# Designing a minibinder for a Sphingomonas DUF3175 protein

The target is a DUF3175 domain-containing protein from Sphingomonas.

Target sequence: MAAAHKWSLDVTEHSDALDLEKDVFTRDDPRAIALSLKRSAEHSHRRKGTPFQSAMSMLTFYINRAGEDLPAKQKKVLEKAKEELRAAFGR

Starting binder: DDEEEKKRIARSLMRQLFRRMRRIIRLFRRLSSLSSSSSDDDSSSEIRSIRNSLLQAMAQYYVLKDYFWDNYGDYVDDDDRREYNRLHFIIERR

Structure prediction before any mutation:
Amino acid sequence: MAAAHKWSLDVTEHSDALDLEKDVFTRDDPRAIALSLKRSAEHSHRRKGTPFQSAMSMLTFYINRAGEDLPAKQKKVLEKAKEELRAAFGR
Amino acid sequence: DDEEEKKRIARSLMRQLFRRMRRIIRLFRRLSSLSSSSSDDDSSSEIRSIRNSLLQAMAQYYVLKDYFWDNYGDYVDDDDRREYNRLHFIIERR
């Protein structure tokens, strides 16, 4: 189980920059969310996208698509994560 | 030569898009199955977990698809384009 799972994750990370860590959008710490998104976006092998734009777009999509189903507390965490993401990329 | 490289990249990315789209469809089906068969508290926790996984998978897919079509759309063969449209329509109906 663990060995097969680890091998699958290793292959995926080398071939796909948009593989996010599990449950990243439900975490409690805005800075931890931002740094996780940054790591995932920076492992990209894509030639024309920017890591910042990809990470911000995924975060924004999640907030917008979750809509009213997103608890108010978690919405505040994710909006703060946008600011932490800008800071992490020097924006 | 550069055109053939772009076609190879497009094919590789299209296969990745298909994997992501099929995963999204499986998550929708699992969510539908659990919603129909149970309403107890344990099922509610699993339903929330699957919903969060689905939202995360959709965020990844929608960002990747926009990048893909903006940069590689001209290099996609007709069979892949038809399959993509079929899968995307299934996702959009949900």

None of these binders has been made or assayed, so every structure and binding effect is a prediction.

## The binder's first two helices

What does S12→R + R20→K + V63→A do to the starting binder, our current lead? The combination is predicted to be neutral, and the lead stays. On helix 1, R12 only grazes target D10 and H14, while K20 keeps the salt bridge to target D19 and trades the one to D16 for a hydrogen bond to the A17 backbone. On helix 2, the smaller A63 still meets target M58 but loses S54 and S57, and binder L64 gains target A17. These gains and losses may cancel.

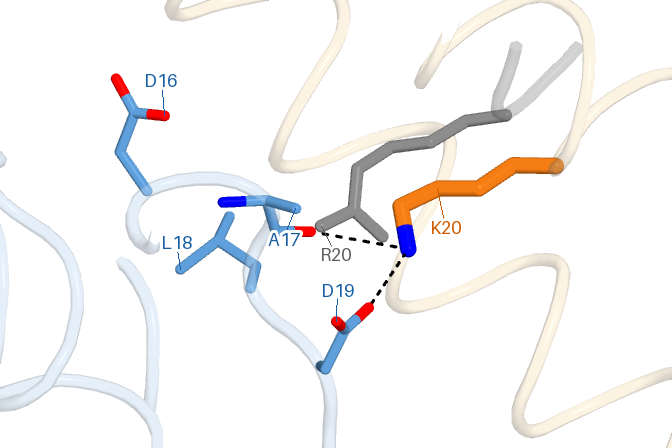
R20→K beside target D16, A17, L18 and D19, with the old side chain gray, the new one orange and the target blue. These views use one predicted model apiece and draw its polar contacts as dashes; the description keeps to bonds found in a majority of the models.

How does helix 1 take to I9→R + Q16→R? This candidate ranks worse. R9 brings a positive charge close to target R47, probably a repulsive pairing. Binder Q16 lay against target D16, whereas R16 merely brushes A17, and binder N52 loses its hydrogen bond to target Y62.

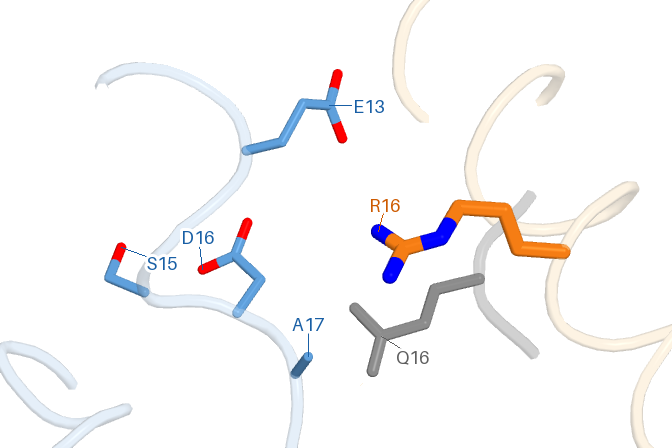
Q16→R near target E13, S15, D16 and A17.

What about D2→E + K6→D + N52→F? These swaps are predicted to improve binding, and the candidate becomes the current lead. Binder positions 2 and 6 had no steady contacts; now E2 forms a salt bridge with target R47, and D6 with R47 and K48. On helix 2, F52 stays against target T26 but cannot make the old hydrogen bond to Y62. Binder R19 also pairs with target D16, and binder Y72 meets target K48. Acids facing a basic loop offer a plausible explanation, though no swap can be credited alone.

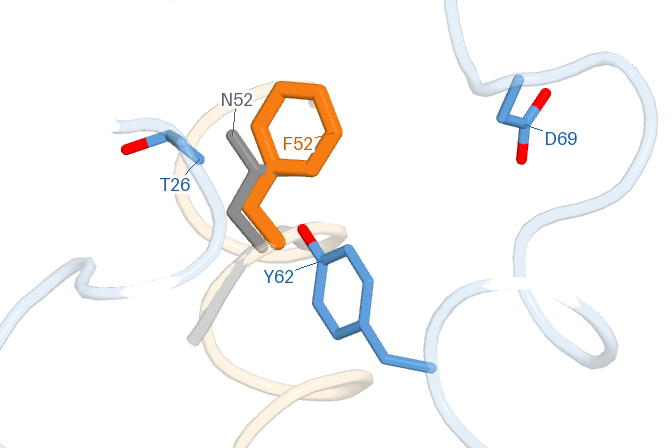
N52→F with target T26, Y62 and D69.

## The middle of helix 2 and its helix 1 partners

Where does E2→D + Q60→D take us? It is predicted to impair binding severely, and no reliable complex emerges. D2 has less reach than the glutamate that paired with target R47. Binder Q60 lay against target L20 and hydrogen-bonded to the L18 backbone. Aspartate lacks its amide donor and would put negative charge near target D19, which may be costly.

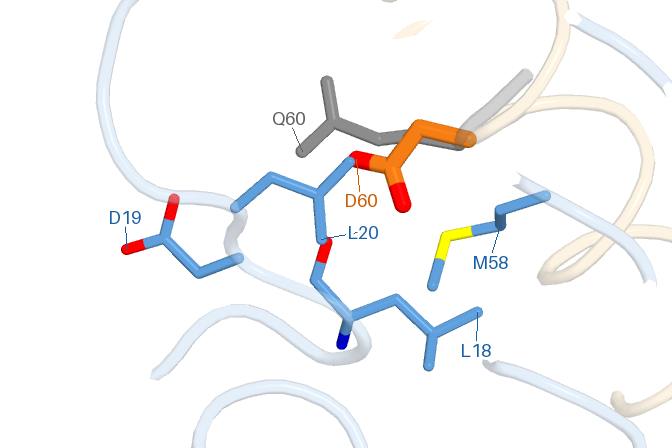
Q60→D overlaid on the earlier pose, with target L18, D19, L20 and M58.

What follows from E2→D + Q56→N + M58→F? The candidate ranks far worse, with its placement uncertain. In the lead, binder Q56 rests against target L20 and F25 and hydrogen-bonds to the backbone of E21, D23 and V24. Asparagine offers the same amide one carbon short, perhaps out of reach. The candidate also shortens the acid facing target R47 and puts a rigid ring where binder M58 met target F61, so the cause is unresolved.

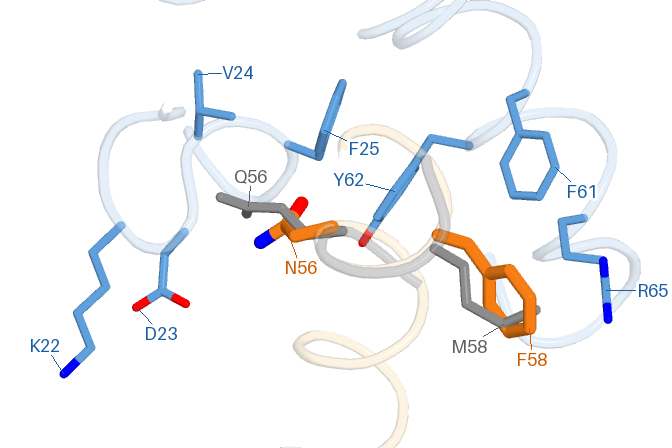
Q56→N + M58→F overlaid on the earlier pose, with target K22 through F25, F61, Y62 and R65.

How do the aromatic swaps L55→F + M58→W fare? The binder is predicted to bind far more weakly, with no dependable docking. Binder L55 fits against target Y62, R65 and A66, and binder M58 against target F61. Bulky rings may crowd this helical face, although the two swaps cannot be separated.

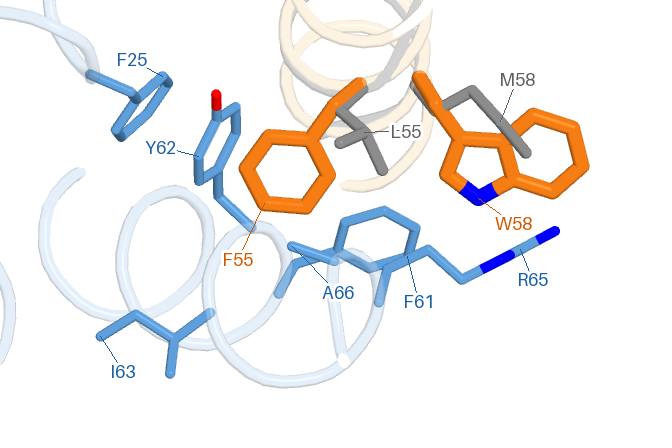
L55→F + M58→W overlaid on the earlier pose, with target F25, F61, Y62, R65 and A66.

And L55→M + R94→E? The pair is predicted to be strongly deleterious. M55 touches the same target residues as leucine, and the binder's terminal position 94 has no steady contact either way. Elsewhere, binder R19 loses target D16, and binder Q16 and Q56 lose hydrogen bonds to the target backbone at A17 and V24, respectively. The contacts at the swapped positions do not explain so large a drop.

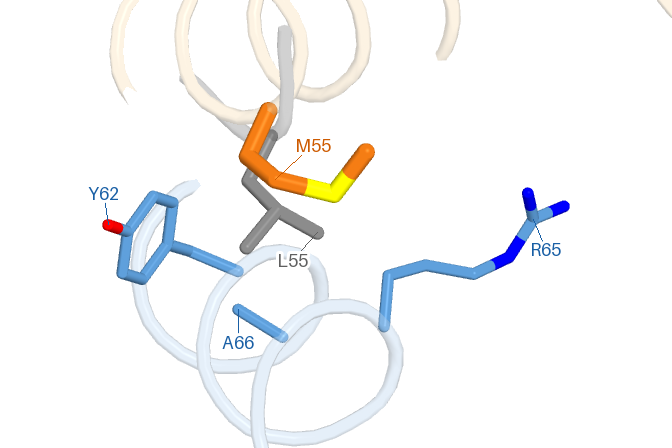
L55→M against target Y62, R65 and A66.

What happens with Q16→S + Q56→S? This candidate ranks far worse and cannot be placed with confidence. Binder Q16 hydrogen-bonded to the target backbone at S15 and A17, while Q56 held the stretch from L20 to F25. Serine is polar too, but probably too short to stand in for both glutamines.

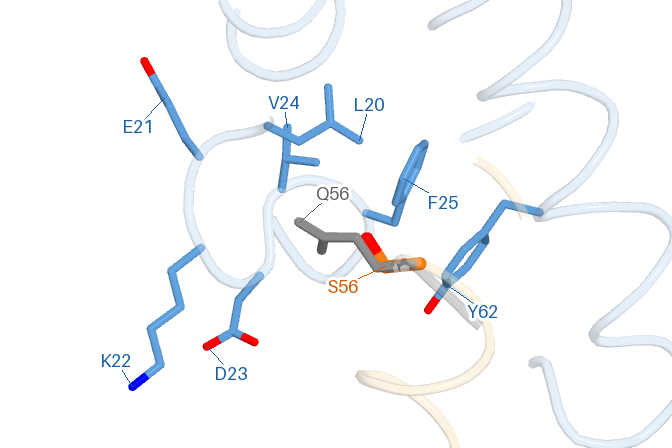
Q56→S overlaid on the earlier pose, with target L20 through F25 and Y62.

## The flanks of the interface

What comes of R15→T + Y72→A? It is predicted to impair binding greatly, leaving the arrangement of the chains in doubt. On helix 1, R15 lay against target E13; on helix 2, Y72 lay against target K48. The small replacements may give up both contacts, and threonine's low helix propensity could add to the cost.

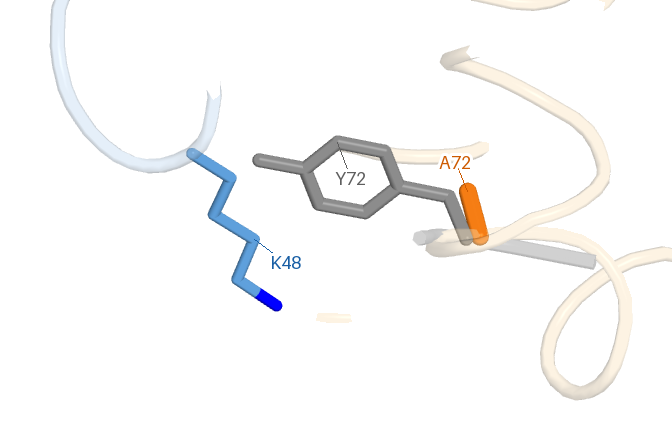
Y72→A overlaid on the earlier pose, with target K48.

How does Q16→R + V63→N compare with the lead? It is predicted to bind more weakly. R16 gives up glutamine's backbone bonds but gains a hydrogen bond to target H14 and a salt bridge to D19. N63 hydrogen-bonds to target R46 and S57 and keeps M58, but loses valine's contacts with L18 and S54. Salt bridges from binder E2 to target R47, D6 to K48 and R19 to D16 also disappear. The new polar contacts apparently do not repay these losses.

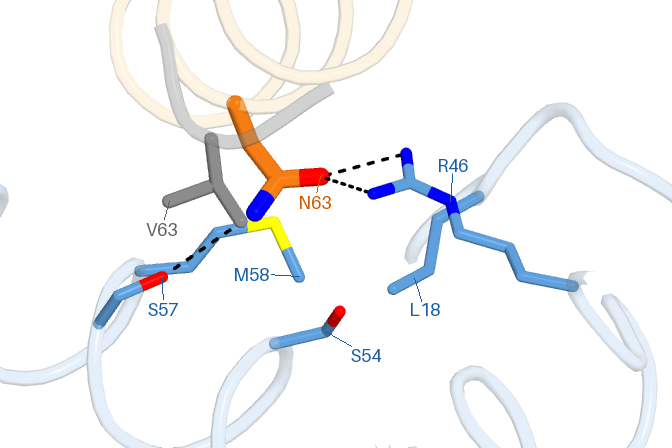
V63→N among target L18, R46, S54, S57 and M58.

What should we expect from F52→W + A59→G? The candidate ranks far worse, and its binding mode is unresolved. Tryptophan enlarges the ring that lay against target T26. Glycine removes the methyl group that met target M58 and F61, and it tends to loosen helices. Either could be responsible.

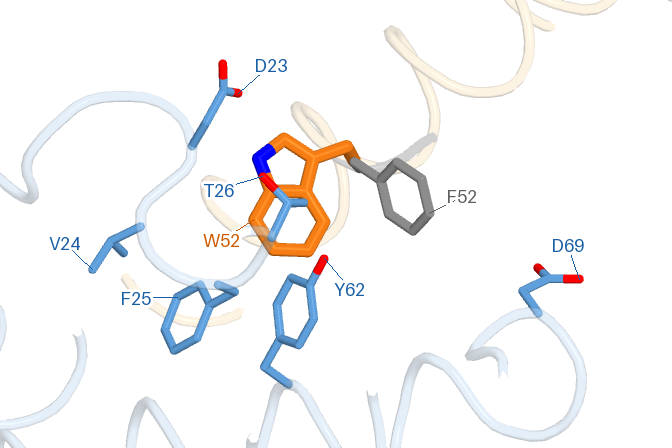
F52→W overlaid on the earlier pose, with target D23 through T26, Y62 and D69.

What is the effect of R20→K + Y67→Q? The pair is predicted to be beneficial and is carried into the current lead. K20 keeps a hydrogen bond to the target A17 backbone and pairs with D19 instead of D16. On helix 2, Y67 lay against target K48 and G49, whereas the slimmer Q67 hydrogen-bonds to S54. Binder Q60 moves its backbone bond from target L18 to L20 and gains contact with D19, while binder L64 meets target L18. The helix may sit more comfortably, but neither swap is tested alone.

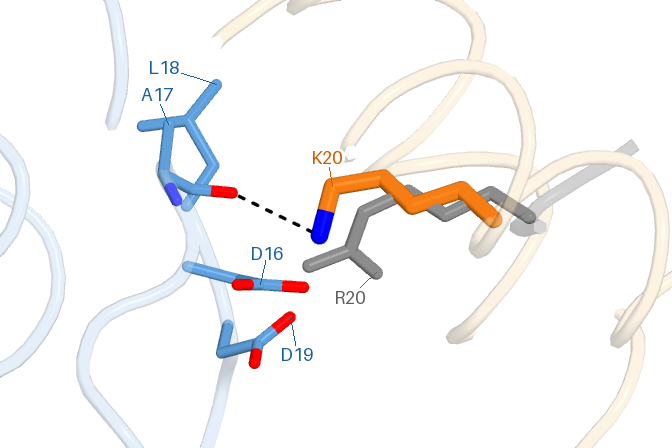
R20→K beside target D16, A17, L18 and D19.

How does N71→Y + Y84→F turn out? It ranks worse. Y71, on helix 2, meets target K48 just as asparagine did, and position 84, on helix 3, makes no steady target contact. Binder Q60 returns its hydrogen bond from the target L20 backbone to L18 and loses D19. That hints at a subtle reseating, though the cause is unclear.

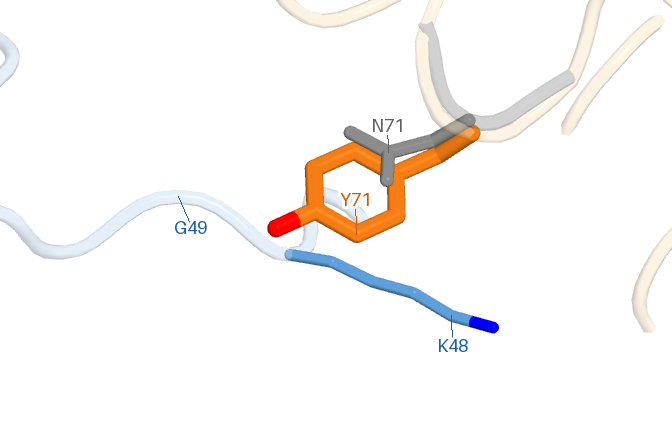
N71→Y near target K48 and G49.

What do we get from E5→R + L13→I on helix 1? These swaps are predicted to impair binding. Binder E5 skimmed target R47 and L13 skimmed target A17, but neither replacement keeps a steady contact. The binder shifts, and its Q60 loses target D19 and the bond to the L20 backbone. Reversing a charge near target R47 may contribute.

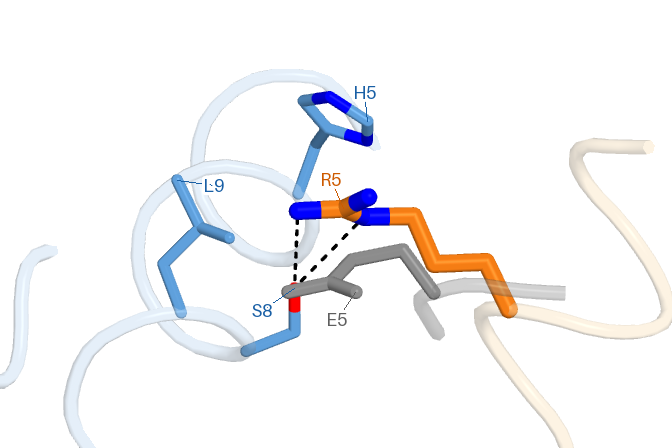
E5→R, with the old binder overlaid on the new pose, near target H5, S8 and L9.

## The target's L20–F25 stretch

Where does Q56→S + V63→A + D70→E land? It is predicted to bind far more weakly. S56 still touches target F25, but loses L20 and the backbone bonds to E21, D23 and V24. A63 only skims target L18, S54 and M58, and binder position 70 has no steady contact before or after. An earlier candidate with A63 was neutral, which casts suspicion on the serine, although the backgrounds differ.

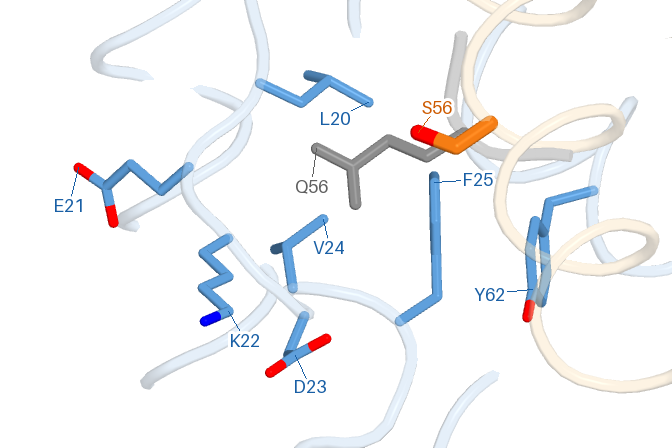
Q56→S beside target L20 through F25 and Y62.

What about E2→R + Q56→T + L64→V? The combination is predicted to be highly deleterious. R2 forfeits the salt bridge to target R47, T56 retains only target F25, and V64 keeps target L18 but loses A17. The binder shifts, pulling its F52 off target T26. Threonine, like serine, seems too short to bond to this stretch of backbone.

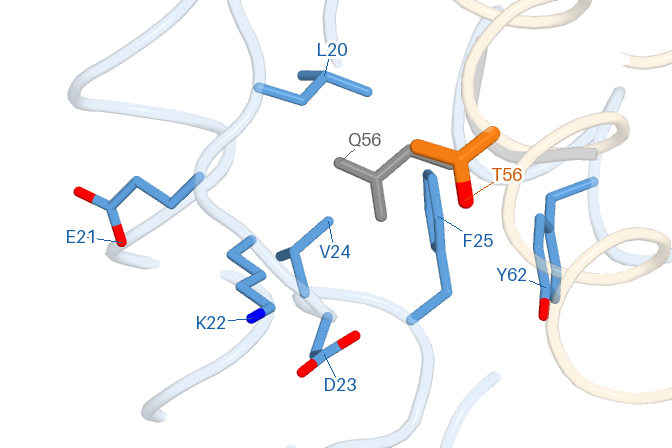
Q56→T beside target L20 through F25 and Y62.

How does I9→L + S53→Y + Q56→M do? It ranks far worse, with no trustworthy pose. L9 reshapes the side chain that lay against target R47, and Y53 adds bulk where serine grazed target D23. Methionine roughly matches glutamine's length but lacks its amide, which suggests that reach alone may not suffice at position 56.

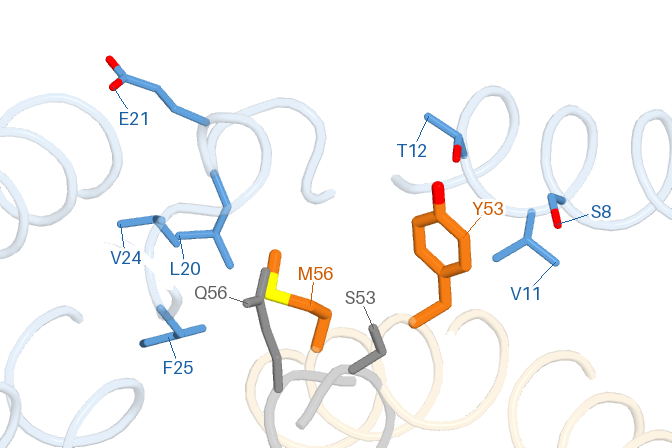
S53→Y + Q56→M overlaid on the earlier pose, with target S8, V11, T12, L20, E21, V24 and F25.

## The complex as a whole

The best design carries D2→E + K6→D + R20→K + N52→F + Y67→Q. It ranks far better than the starting binder, and its interface is predicted with confidence.

Final binder: DEEEEDKRIARSLMRQLFRKMRRIIRLFRRLSSLSSSSSDDDSSSEIRSIRFSLLQAMAQYYVLKDQFWDNYGDYVDDDDRREYNRLHFIIERR

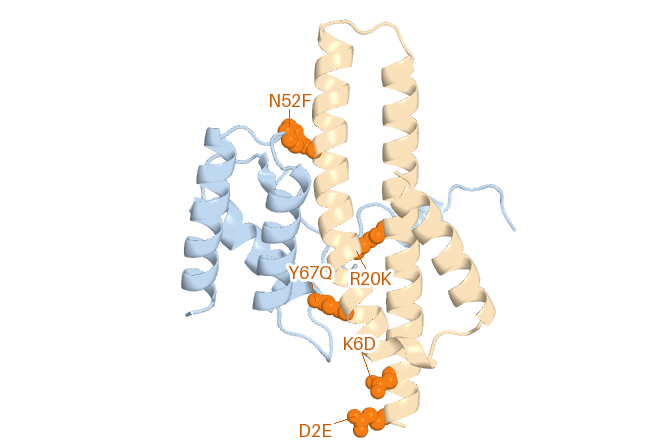
The final complex, with the target pale blue, the binder pale orange and side chains that differ from the start as orange spheres.

## What this target wants

Because every candidate combines swaps, the preferences at single positions are inferences. On helix 2, the predictions favor long amides at binder positions 56 and 60, which can hydrogen-bond to the target's loop backbone and the adjoining V24. Every candidate that replaces either glutamine ranks far worse.

Around them, the predictions favor closely fitting hydrophobic side chains. Binder F52 meets target T26, and L55 meets target Y62, R65 and A66. Binder M58, A59 and Y62 gather on target F61, while binder V63 and L64 cover target L18. Farther along, binder Q67 offers an amide to target S54, and N71 and Y72 lie against target K48.

On helix 1, the predictions favor matching charges: acids at binder positions 2 and 6 for target R47, and bases at 19 and 20 for target D16 and D19, with Q16 bonding to the nearby backbone.

The models argue against positive charge near target R47, arginine at binder position 16, an acid at 60 and bulkier rings at 52, 55 and 58. They also disfavor candidates that trim binder R15 and Y72 or remove the methyl group of A59.